# A Four-Helix Minibinder Against the Flagellar Rod Protein FlgB

## The target and its site

The target is FlgB, a flagellar basal body rod protein, from a member of the Thermodesulfobacteriota. FlgB helps build the rod at the core of the bacterial flagellum.

Target sequence: MPGPLLFDKSFATLQKVLELRQKRQQVIASNIANAETPGYHPRRLEFESELQSALTTKGGIKRTRPRHLGSGGDVSSVTGRVRTEMDAVNVDQEMVTLAENQILYEAAVQMLNKKIGLLKYVAQDGR

The binder is a minibinder of 88 residues whose four helices are joined by short loops.

Starting design: GPSRRERRRESRRYVERLVRTLRNISPMGLLELGNLMAIKTDDPALAARIRAEFAAAAEERERGPLSEAQARRVLRRAREYAEEIARQ

Computed backbone of the complex, before any changes:
Amino acid sequence: MPGPLLFDKSFATLQKVLELRQKRQQVIASNIANAETPGYHPRRLEFESELQSALTTKGGIKRTRPRHLGSGGDVSSVTGRVRTEMDAVNVDQEMVTLAENQILYEAAVQMLNKKIGLLKYVAQDGR
Amino acid sequence: GPSRRERRRESRRYVERLVRTLRNISPMGLLELGNLMAIKTDDPALAARIRAEFAAAAEERERGPLSEAQARRVLRRAREYAEEIARQ
Repeated sequence: MPGPLLFDKSFATLQKVLELRQKRQQVIASNIANAETPGYHPRRLEFESELQSALTTKGGIKRTRPRHLGSGGDVSSVTGRVRTEMDAVNVDQEMVTLAENQILYEAAVQMLNKKIGLLKYVAQDGR
Repeated sequence: GPSRRERRRESRRYVERLVRTLRNISPMGLLELGNLMAIKTDDPALAARIRAEFAAAAEERERGPLSEAQARRVLRRAREYAEEIARQ
């Protein structure tokens, strides 16, 4: 339900996180699928510094320039940058990155849906 | 519905996968987890505590992979903060 509520900014930020994590998942999946393709070099979608800045800006006060608050800090403009690596695909490293990306994607989904399902399993483990 | 034993077994596998992944998560990934939780509360003191907790975990990760106990503590603390946020 759209409305004047302030959670719209949190919602837009989380949607951007999901978008970026989905794009990265596709890039990592492509790297793995081409691990045995001669001459293939893995690609990286880089966005963490831009994203972390956007995530801390909602509740943060760390500013170096006031102009940054009005025009440069818009999370919707974060698209990430694709970079091609010089080394061949390292499948073990791709799998580690894939797992990390999946956890952060799931965390964003749960925060967007106001659920604590990811964390509920820890309580069931009981240790 | 599915049996209680089946649900418990699936939950344990999921937690074990989370623990394995968290032991090797990047320090930046830990900061992001904290920030994702912190943006869900308008209470600046709670947001600061959440970010500080995950920043401390990121410092531990800088020194090497987290132990199983450290990873489980991160998950437990995250659950506790999520519950606190939900009570607001």

The site lies mostly on helical parts of the target. Its nonpolar ground includes Leu14, Val17, Leu55, Ala99, Ile103, Leu104 and Met111. Charged residues sit among these: Arg21, Glu48, Glu100, Glu106 and Lys114. The starting binder covers the site mainly with helices 1 and 2, while helices 3 and 4 add contacts at the margins.

Nothing here was measured in a laboratory: the structures and the effects on binding are all computed. Every edit is made to the best design so far, which at the outset is the starting design.

## The middle of helix 2

The first design changes lysine 40 to alanine. Lysine 40 is on helix 2 of the binder, where its side chain hydrogen-bonds to the backbone of the target's Met111 and also rests against that residue. The predicted affinity conferred by lysine 40 to alanine far exceeds that of the starting design, so alanine 40 is carried forward. The new side chain still lies against Met111, though without the hydrogen bond. The pose shifts, and the backbone of the binder's Ile39 gains a hydrogen bond to the target's Ser10, while Arg51 gains contact with Thr56. Tyr14 and Met28 lose some of their contacts. A likely reason is that a small nonpolar residue suits Met111 better than a long charged one.

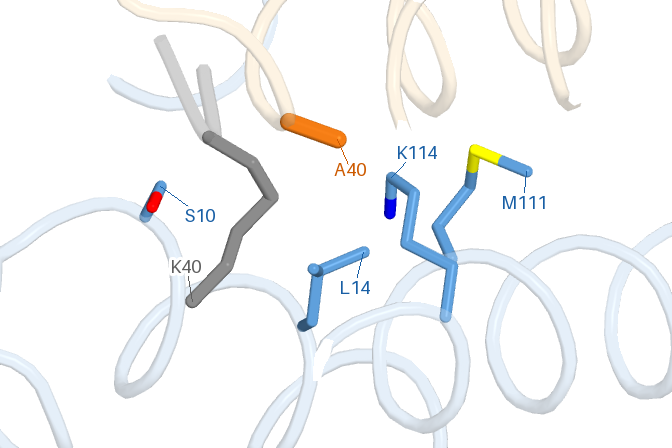
Lysine 40 to alanine in close-up, with the old side chain gray, the new one orange, and the target's Ser10, Leu14, Met111 and Lys114 blue. Here and below, any dashes link polar atoms that lie close in one sampled model; the discussion ignores those that don't recur across predictions.

The next design changes asparagine 35 to histidine. Asparagine 35, also on helix 2, lies against the target's Leu55 and Thr56. In the model, asparagine 35 to histidine renders the binder much less sticky toward the target, and the edit is dropped. The prediction no longer settles on a trustworthy placement, so no new contacts can be described. Histidine is larger than asparagine, and its bulk may be hard to accommodate here.

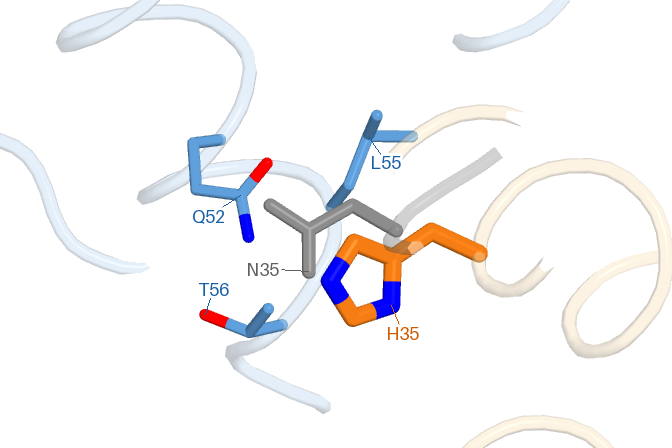
Asparagine 35 to histidine, shown with the target's Gln52, Leu55 and Thr56.

Another design changes two binder residues together: serine 11 to glycine and asparagine 35 to alanine. Serine 11, on helix 1, has no lasting contact with the target, while asparagine 35 touches Leu55 and Thr56 as before. It would seem, from the prediction, that this pair leaves affinity for the target far lower, so the best design so far is unchanged. Alanine 35 keeps Leu55 but gives up Thr56, and glycine 11 only grazes Tyr121. Small gains by Tyr14, Met28 and Arg79 do not make up the difference. The shorter side chain at position 35 may offer too little to the target, but glycine 11 could share the blame.

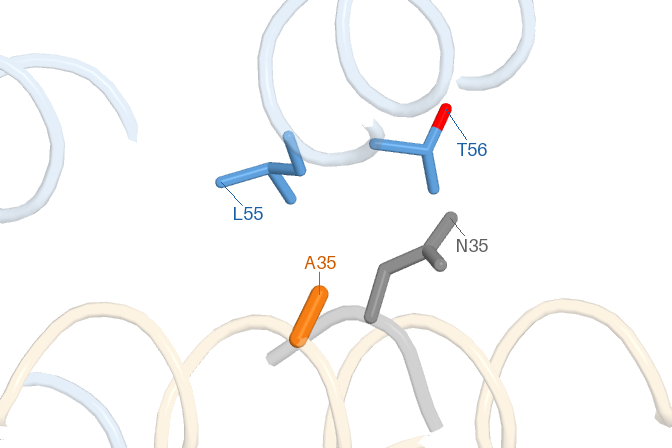
Asparagine 35 to alanine, shown with the target's Leu55 and Thr56.

The following design changes alanine 40 to phenylalanine and arginine 79 to aspartate. Alanine 40 rests on Met111; arginine 79, on helix 4, makes no lasting contact. The double variant looks like a much worse binder than the best design so far, again by prediction, and neither edit is kept. The modelled complex loses its reliable placement. Phenylalanine is far bulkier than alanine and may crowd the surface around Met111, though the charge reversal at position 79 cannot be ruled out as the cause.

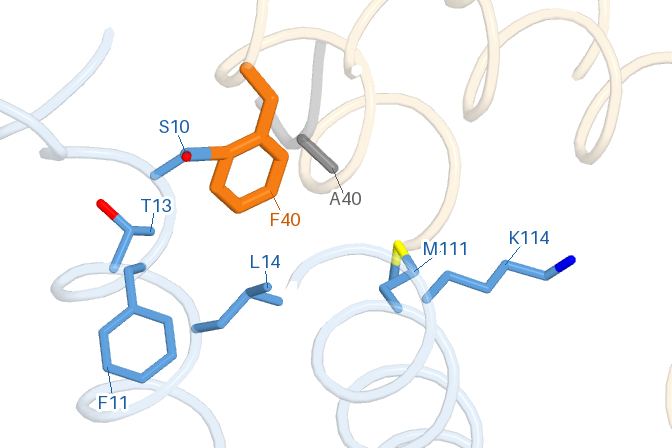
Alanine 40 to phenylalanine, shown with the target's Ser10, Phe11, Thr13, Leu14, Met111 and Lys114.

## Helix 1 and the loop after it

Attention moves to tyrosine 14 to phenylalanine, combined with isoleucine 85 to arginine. Tyrosine 14, on helix 1, hydrogen-bonds to the target's Glu106 and lies against it. Isoleucine 85, on helix 4, makes only light contact with Met111. The predicted affinity conferred by these two edits trails that of the best design so far by a wide margin, and both are set aside. No dependable pose remains to inspect. Phenylalanine lacks tyrosine's hydroxyl group and so cannot replace the hydrogen bond to Glu106, which may matter, but the new charge at position 85 is an equally open explanation.

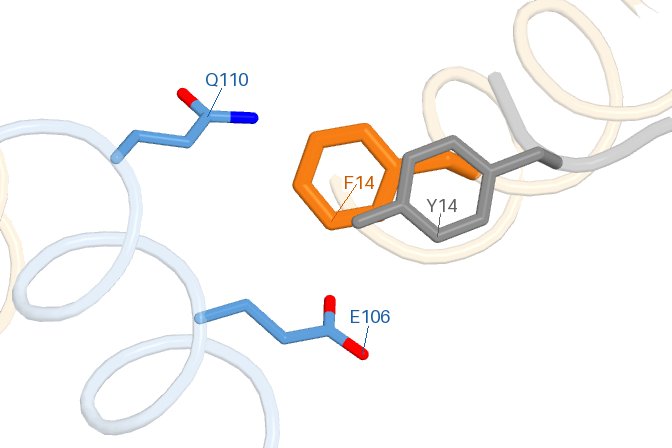
Tyrosine 14 to phenylalanine, with the variant laid onto the earlier design's pose and the target's Glu106 and Gln110 drawn.

The next design pairs serine 26 to histidine with alanine 86 to threonine. Serine 26 sits in the loop between helices 1 and 2, where both its backbone and its side chain hydrogen-bond to the target's Glu100. Alanine 86, on helix 4, rests against Lys114. By prediction, the pair renders the binder much less sticky toward the target, and the best design so far stands. Histidine 26 keeps only the backbone hydrogen bond, and threonine 86 has slight contact with Lys114. The pose also shifts: Arg51 loses both its hydrogen bond to the backbone of Leu55 and its contact with Thr56, and Ile39 leaves Leu55. Thr21 and Met28 pick up new contacts. The loss of these polar contacts probably contributes, though the two edits cannot be separated.

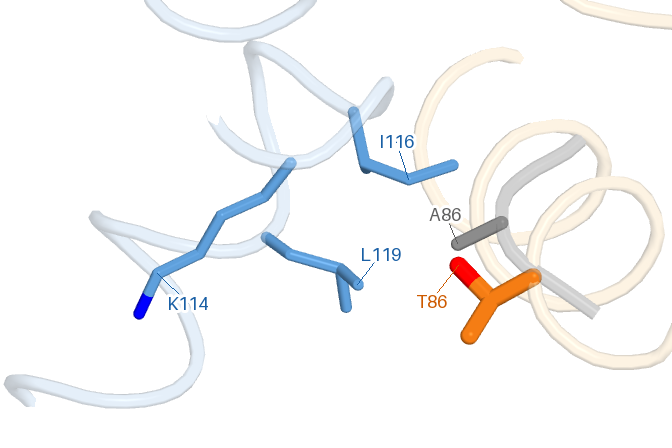
Alanine 86 to threonine, shown with the target's Lys114, Ile116 and Leu119.

A single edit follows on helix 1: threonine 21 to proline. Threonine 21 lies against the target's Ala99 and Ile103. It would seem that threonine 21 to proline leaves predicted affinity for the target lower, a plain loss, and threonine stays. Proline 21 keeps Ala99 but not Ile103. Elsewhere on the same helix, Tyr14 loses its hydrogen bond to Glu106 and Leu18 loses Ile103. Proline interrupts the regular hydrogen bonding of a helix, which may explain why neighbors on helix 1 are affected too.

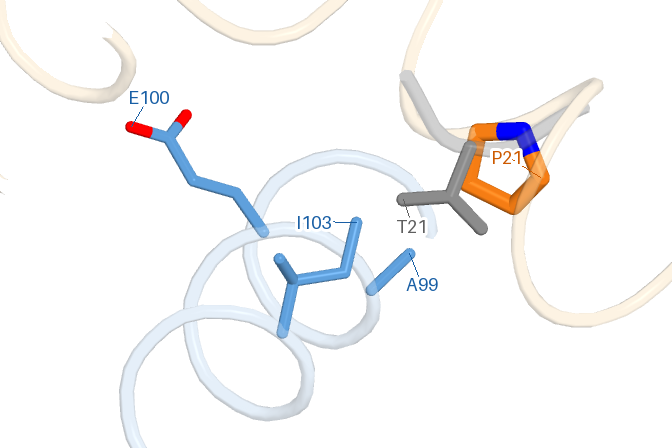
Threonine 21 to proline, shown with the target's Ala99, Glu100 and Ile103.

## Helix 2 and its neighbors

The next design changes leucine 36 to valine and isoleucine 85 to leucine. Leucine 36, on helix 2, sits against the target's Val17 and Ala108, while isoleucine 85 has its light contact with Met111. The double variant looks like neither a better nor a worse binder than the best design so far, as far as the prediction can tell, and the edits are not carried forward. The pose shifts: valine 36 now meets Leu55 and Ala107, and leucine 85 sits more firmly on Met111. Both edits exchange one nonpolar side chain for another, which may be why the result barely moves.

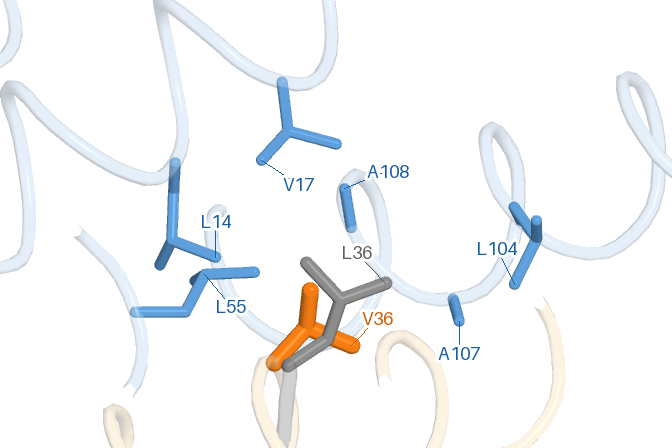
Leucine 36 to valine, shown with the target's Leu14, Val17, Leu55, Leu104, Ala107 and Ala108.

Position 40 returns with alanine 40 to aspartate, made alone. The alanine still lies against Met111. The predicted affinity conferred by alanine 40 to aspartate falls far short of that of the best design so far, and alanine remains. The model finds no placement it can trust. A negative charge is a poor partner for the nonpolar side chain of Met111, which is a plausible reason for the loss.

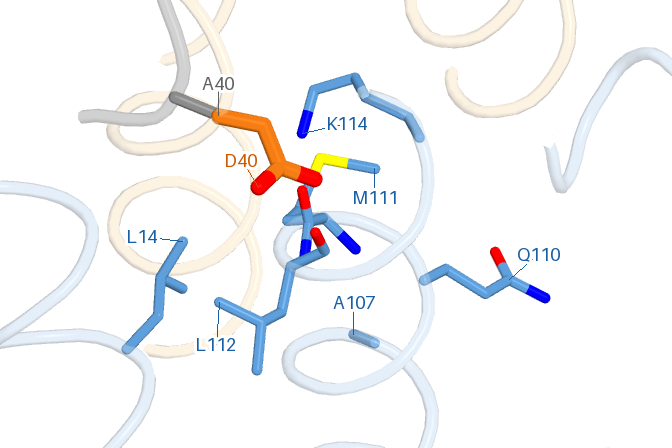
Alanine 40 to aspartate, with the variant laid onto the earlier design's pose and the target's Leu14, Ala107, Gln110, Met111, Leu112 and Lys114 drawn.

Leucine 22 to phenylalanine and glutamate 32 to arginine come together in the next design. Leucine 22, on helix 1, rests on the target's Ile103. Glutamate 32, on helix 2, lightly touches Arg21, Glu48, Leu55 and Leu104. In the model, this pair renders the binder far less sticky toward the target, and it is discarded. The placement becomes unreliable. Arginine 32 would put a positive charge near the target's Arg21, a likely source of repulsion, but the larger side chain at position 22 may also be responsible.

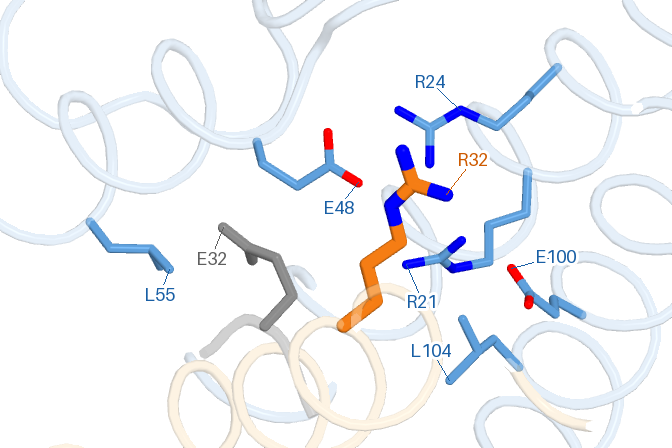
Glutamate 32 to arginine, shown with the target's Arg21, Arg24, Glu48, Leu55, Glu100 and Leu104.

Another double edit changes leucine 33 to alanine and arginine 51 to glutamate. Leucine 33, on helix 2, has marginal contact with Leu104 and Ala107. Arginine 51, on helix 3, uses its side chain to hydrogen-bond to the backbone of Leu55, and it also lies against Thr56. It would seem that the two edits leave predicted affinity for the target much lower, so both original residues stay. Again there is no credible pose from which to read contacts. Glutamate is shorter than arginine and opposite in charge, so it is an unlikely stand-in, although the trimmed leucine may contribute.

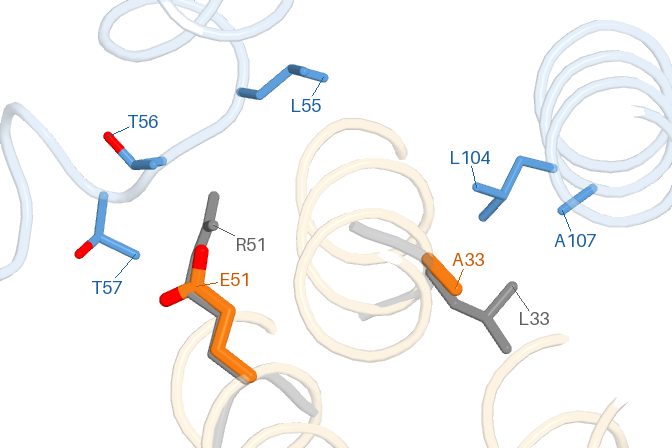
Arginine 51 to glutamate and leucine 33 to alanine, with the variant laid onto the earlier design's pose and the target's Leu55, Thr56, Thr57, Leu104 and Ala107 drawn.

Position 35 is then tested alone with asparagine 35 to valine. The asparagine still sits against Leu55 and Thr56. The valine variant looks like a much worse binder than the best design so far, according to the prediction, and asparagine is retained. The binder's placement is once more uncertain. Valine is close to asparagine in size but cannot form side-chain hydrogen bonds, so the loss of polarity is a reasonable suspect.

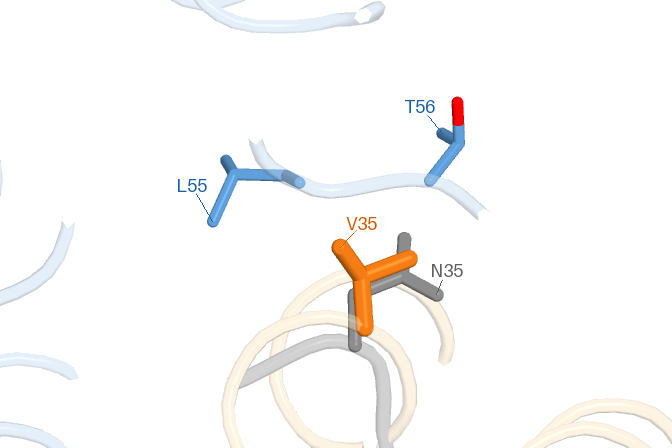
Asparagine 35 to valine, with the variant laid onto the earlier design's pose and the target's Leu55 and Thr56 drawn.

## Arginine 51 on helix 3

The mildest exchange at this position is arginine 51 to lysine, made alone. The arginine's side chain holds the backbone of Leu55 by a hydrogen bond and touches Thr56. The predicted affinity conferred by arginine 51 to lysine trails that of the best design so far by a large margin, and arginine is kept. Lysine 51 makes no lasting contact with the target, and the pose shifts. Since lysine carries the same positive charge, charge alone does not seem to be enough; the arginine's larger polar end group may be what counts.

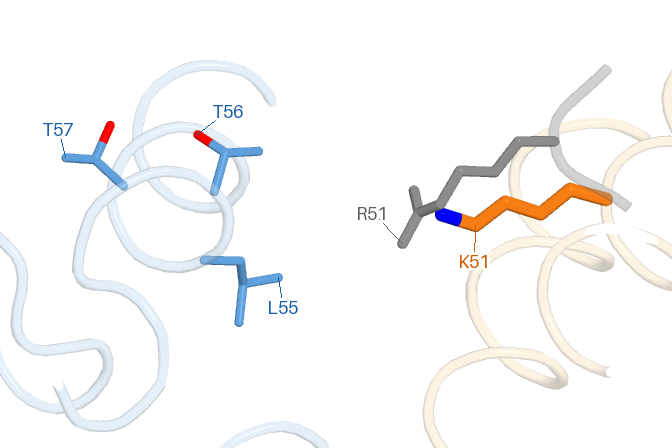
Arginine 51 to lysine, shown with the target's Leu55, Thr56 and Thr57.

The next design combines isoleucine 39 to leucine with arginine 51 to serine. Isoleucine 39, on helix 2, hydrogen-bonds through its backbone to Ser10 and lies against Thr13, Leu14 and Leu55. Arginine 51 has the contacts just described. By prediction, the pair renders the binder much less sticky toward the target, and neither edit is adopted. Leucine 39 keeps only Leu14, serine 51 touches nothing steadily, and Met37 loses Met111 as the pose shifts. New contacts from Leu75 and Ile85 do not compensate. Serine is probably too short to replace arginine, but the share due to position 39 is unknown.

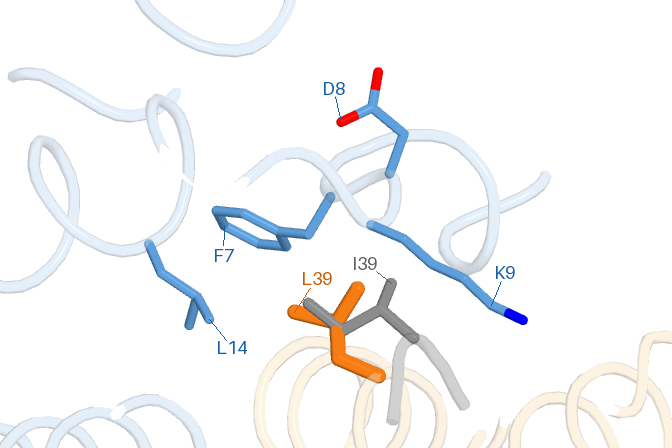
Isoleucine 39 to leucine, with the old binder laid onto the new pose and the target's Phe7, Asp8, Lys9 and Leu14 drawn.

## The edges of the binder

Arginine 7 to isoleucine alters the start of helix 1, where the arginine has no lasting contact with the target. It would seem that this edit leaves predicted affinity for the target far lower, and arginine 7 stays. Isoleucine 7 makes no steady contact either, yet the pose shifts and Ala40 loses Met111. The contacts do not explain so large an effect.

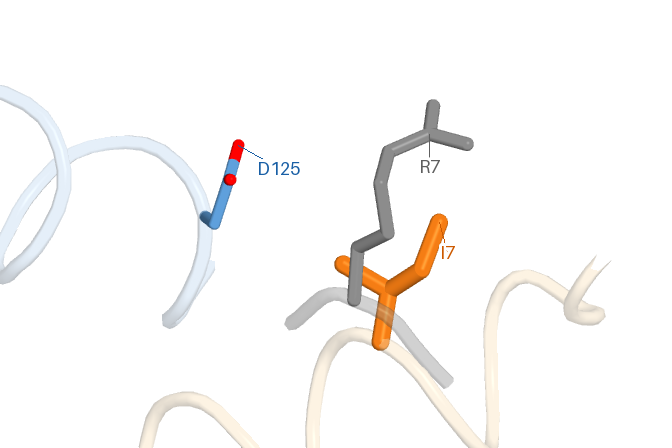
Arginine 7 to isoleucine, with the old binder laid onto the new pose and the target's Asp125 drawn.

Two further edits at the edges are made together: alanine 57 to lysine, on helix 3, and glutamine 88 to glutamate, at the binder's last residue. Neither original residue has a lasting contact with the target. The double variant looks like a better binder than the best design so far, a plain predicted gain, and both edits are carried forward. Lysine 57 still touches nothing on the target, while glutamate 88 comes just within reach of Lys114. The backbone of Ala40 also gains a hydrogen bond to Lys114. Attraction between glutamate 88 and the oppositely charged Lys114 may help, but the contribution of lysine 57 cannot be separated.

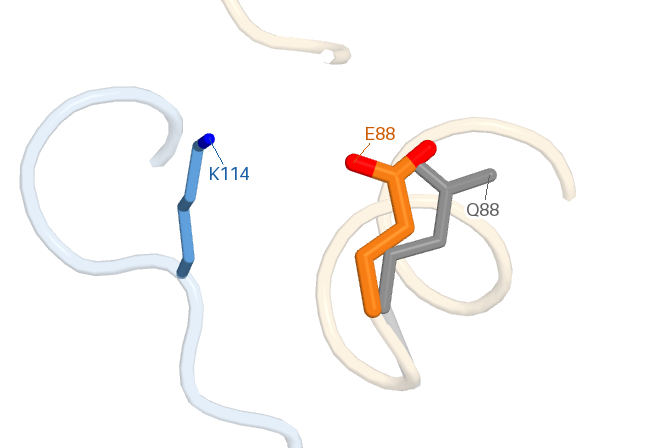
Glutamine 88 to glutamate, shown with the target's Lys114.

This last design is the best overall. It carries alanine 40, lysine 57 and glutamate 88, and is predicted to bind far more strongly than the starting design.

Final design: GPSRRERRRESRRYVERLVRTLRNISPMGLLELGNLMAIATDDPALAARIRAEFAAKAEERERGPLSEAQARRVLRRAREYAEEIARE

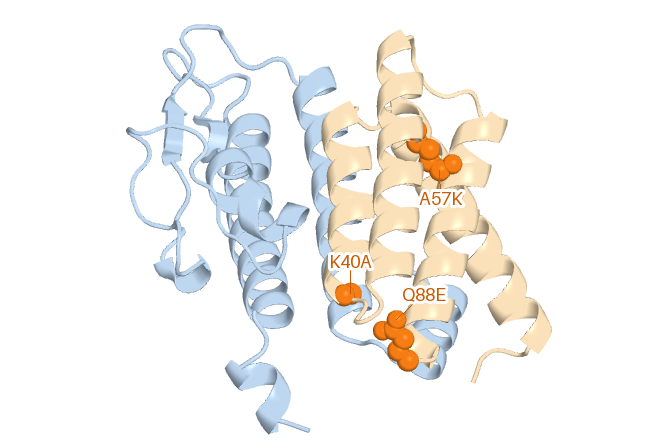
The whole final complex, with the target pale blue, the binder pale orange, and the side chains that differ from the starting design shown as orange spheres.

## What this target wants from a binder

The predictions favor a binder whose helix 2 carries the center of the interface. Position 40, against Met111, favors a small nonpolar side chain: alanine outranks lysine, aspartate fails alone, and phenylalanine fails in a pair. Position 35, beside Leu55 and Thr56, favors asparagine. Histidine and valine each fail alone there, and alanine fails alongside another edit, so modest size and polarity both seem to matter.

Position 51 favors arginine, which reaches the backbone of Leu55. Even lysine is a poor substitute, and glutamate and serine do no better in their pairs. On helix 1, position 21 favors threonine over proline, in keeping with the need for an intact helix against Ala99 and Ile103.

Other lessons are less certain because edits came together. Tyrosine 14 facing Glu106, serine 26 at Glu100, glutamate 32 near Arg21 and isoleucine 39 near Leu14 are all best left in place on present evidence. Positions 36 and 85 appear to accept a change from one nonpolar side chain to another. Near Lys114, a negative charge at the binder's end is worth considering. Finally, arginine 7 is a caution: a residue without a visible contact may still matter to the predicted fit.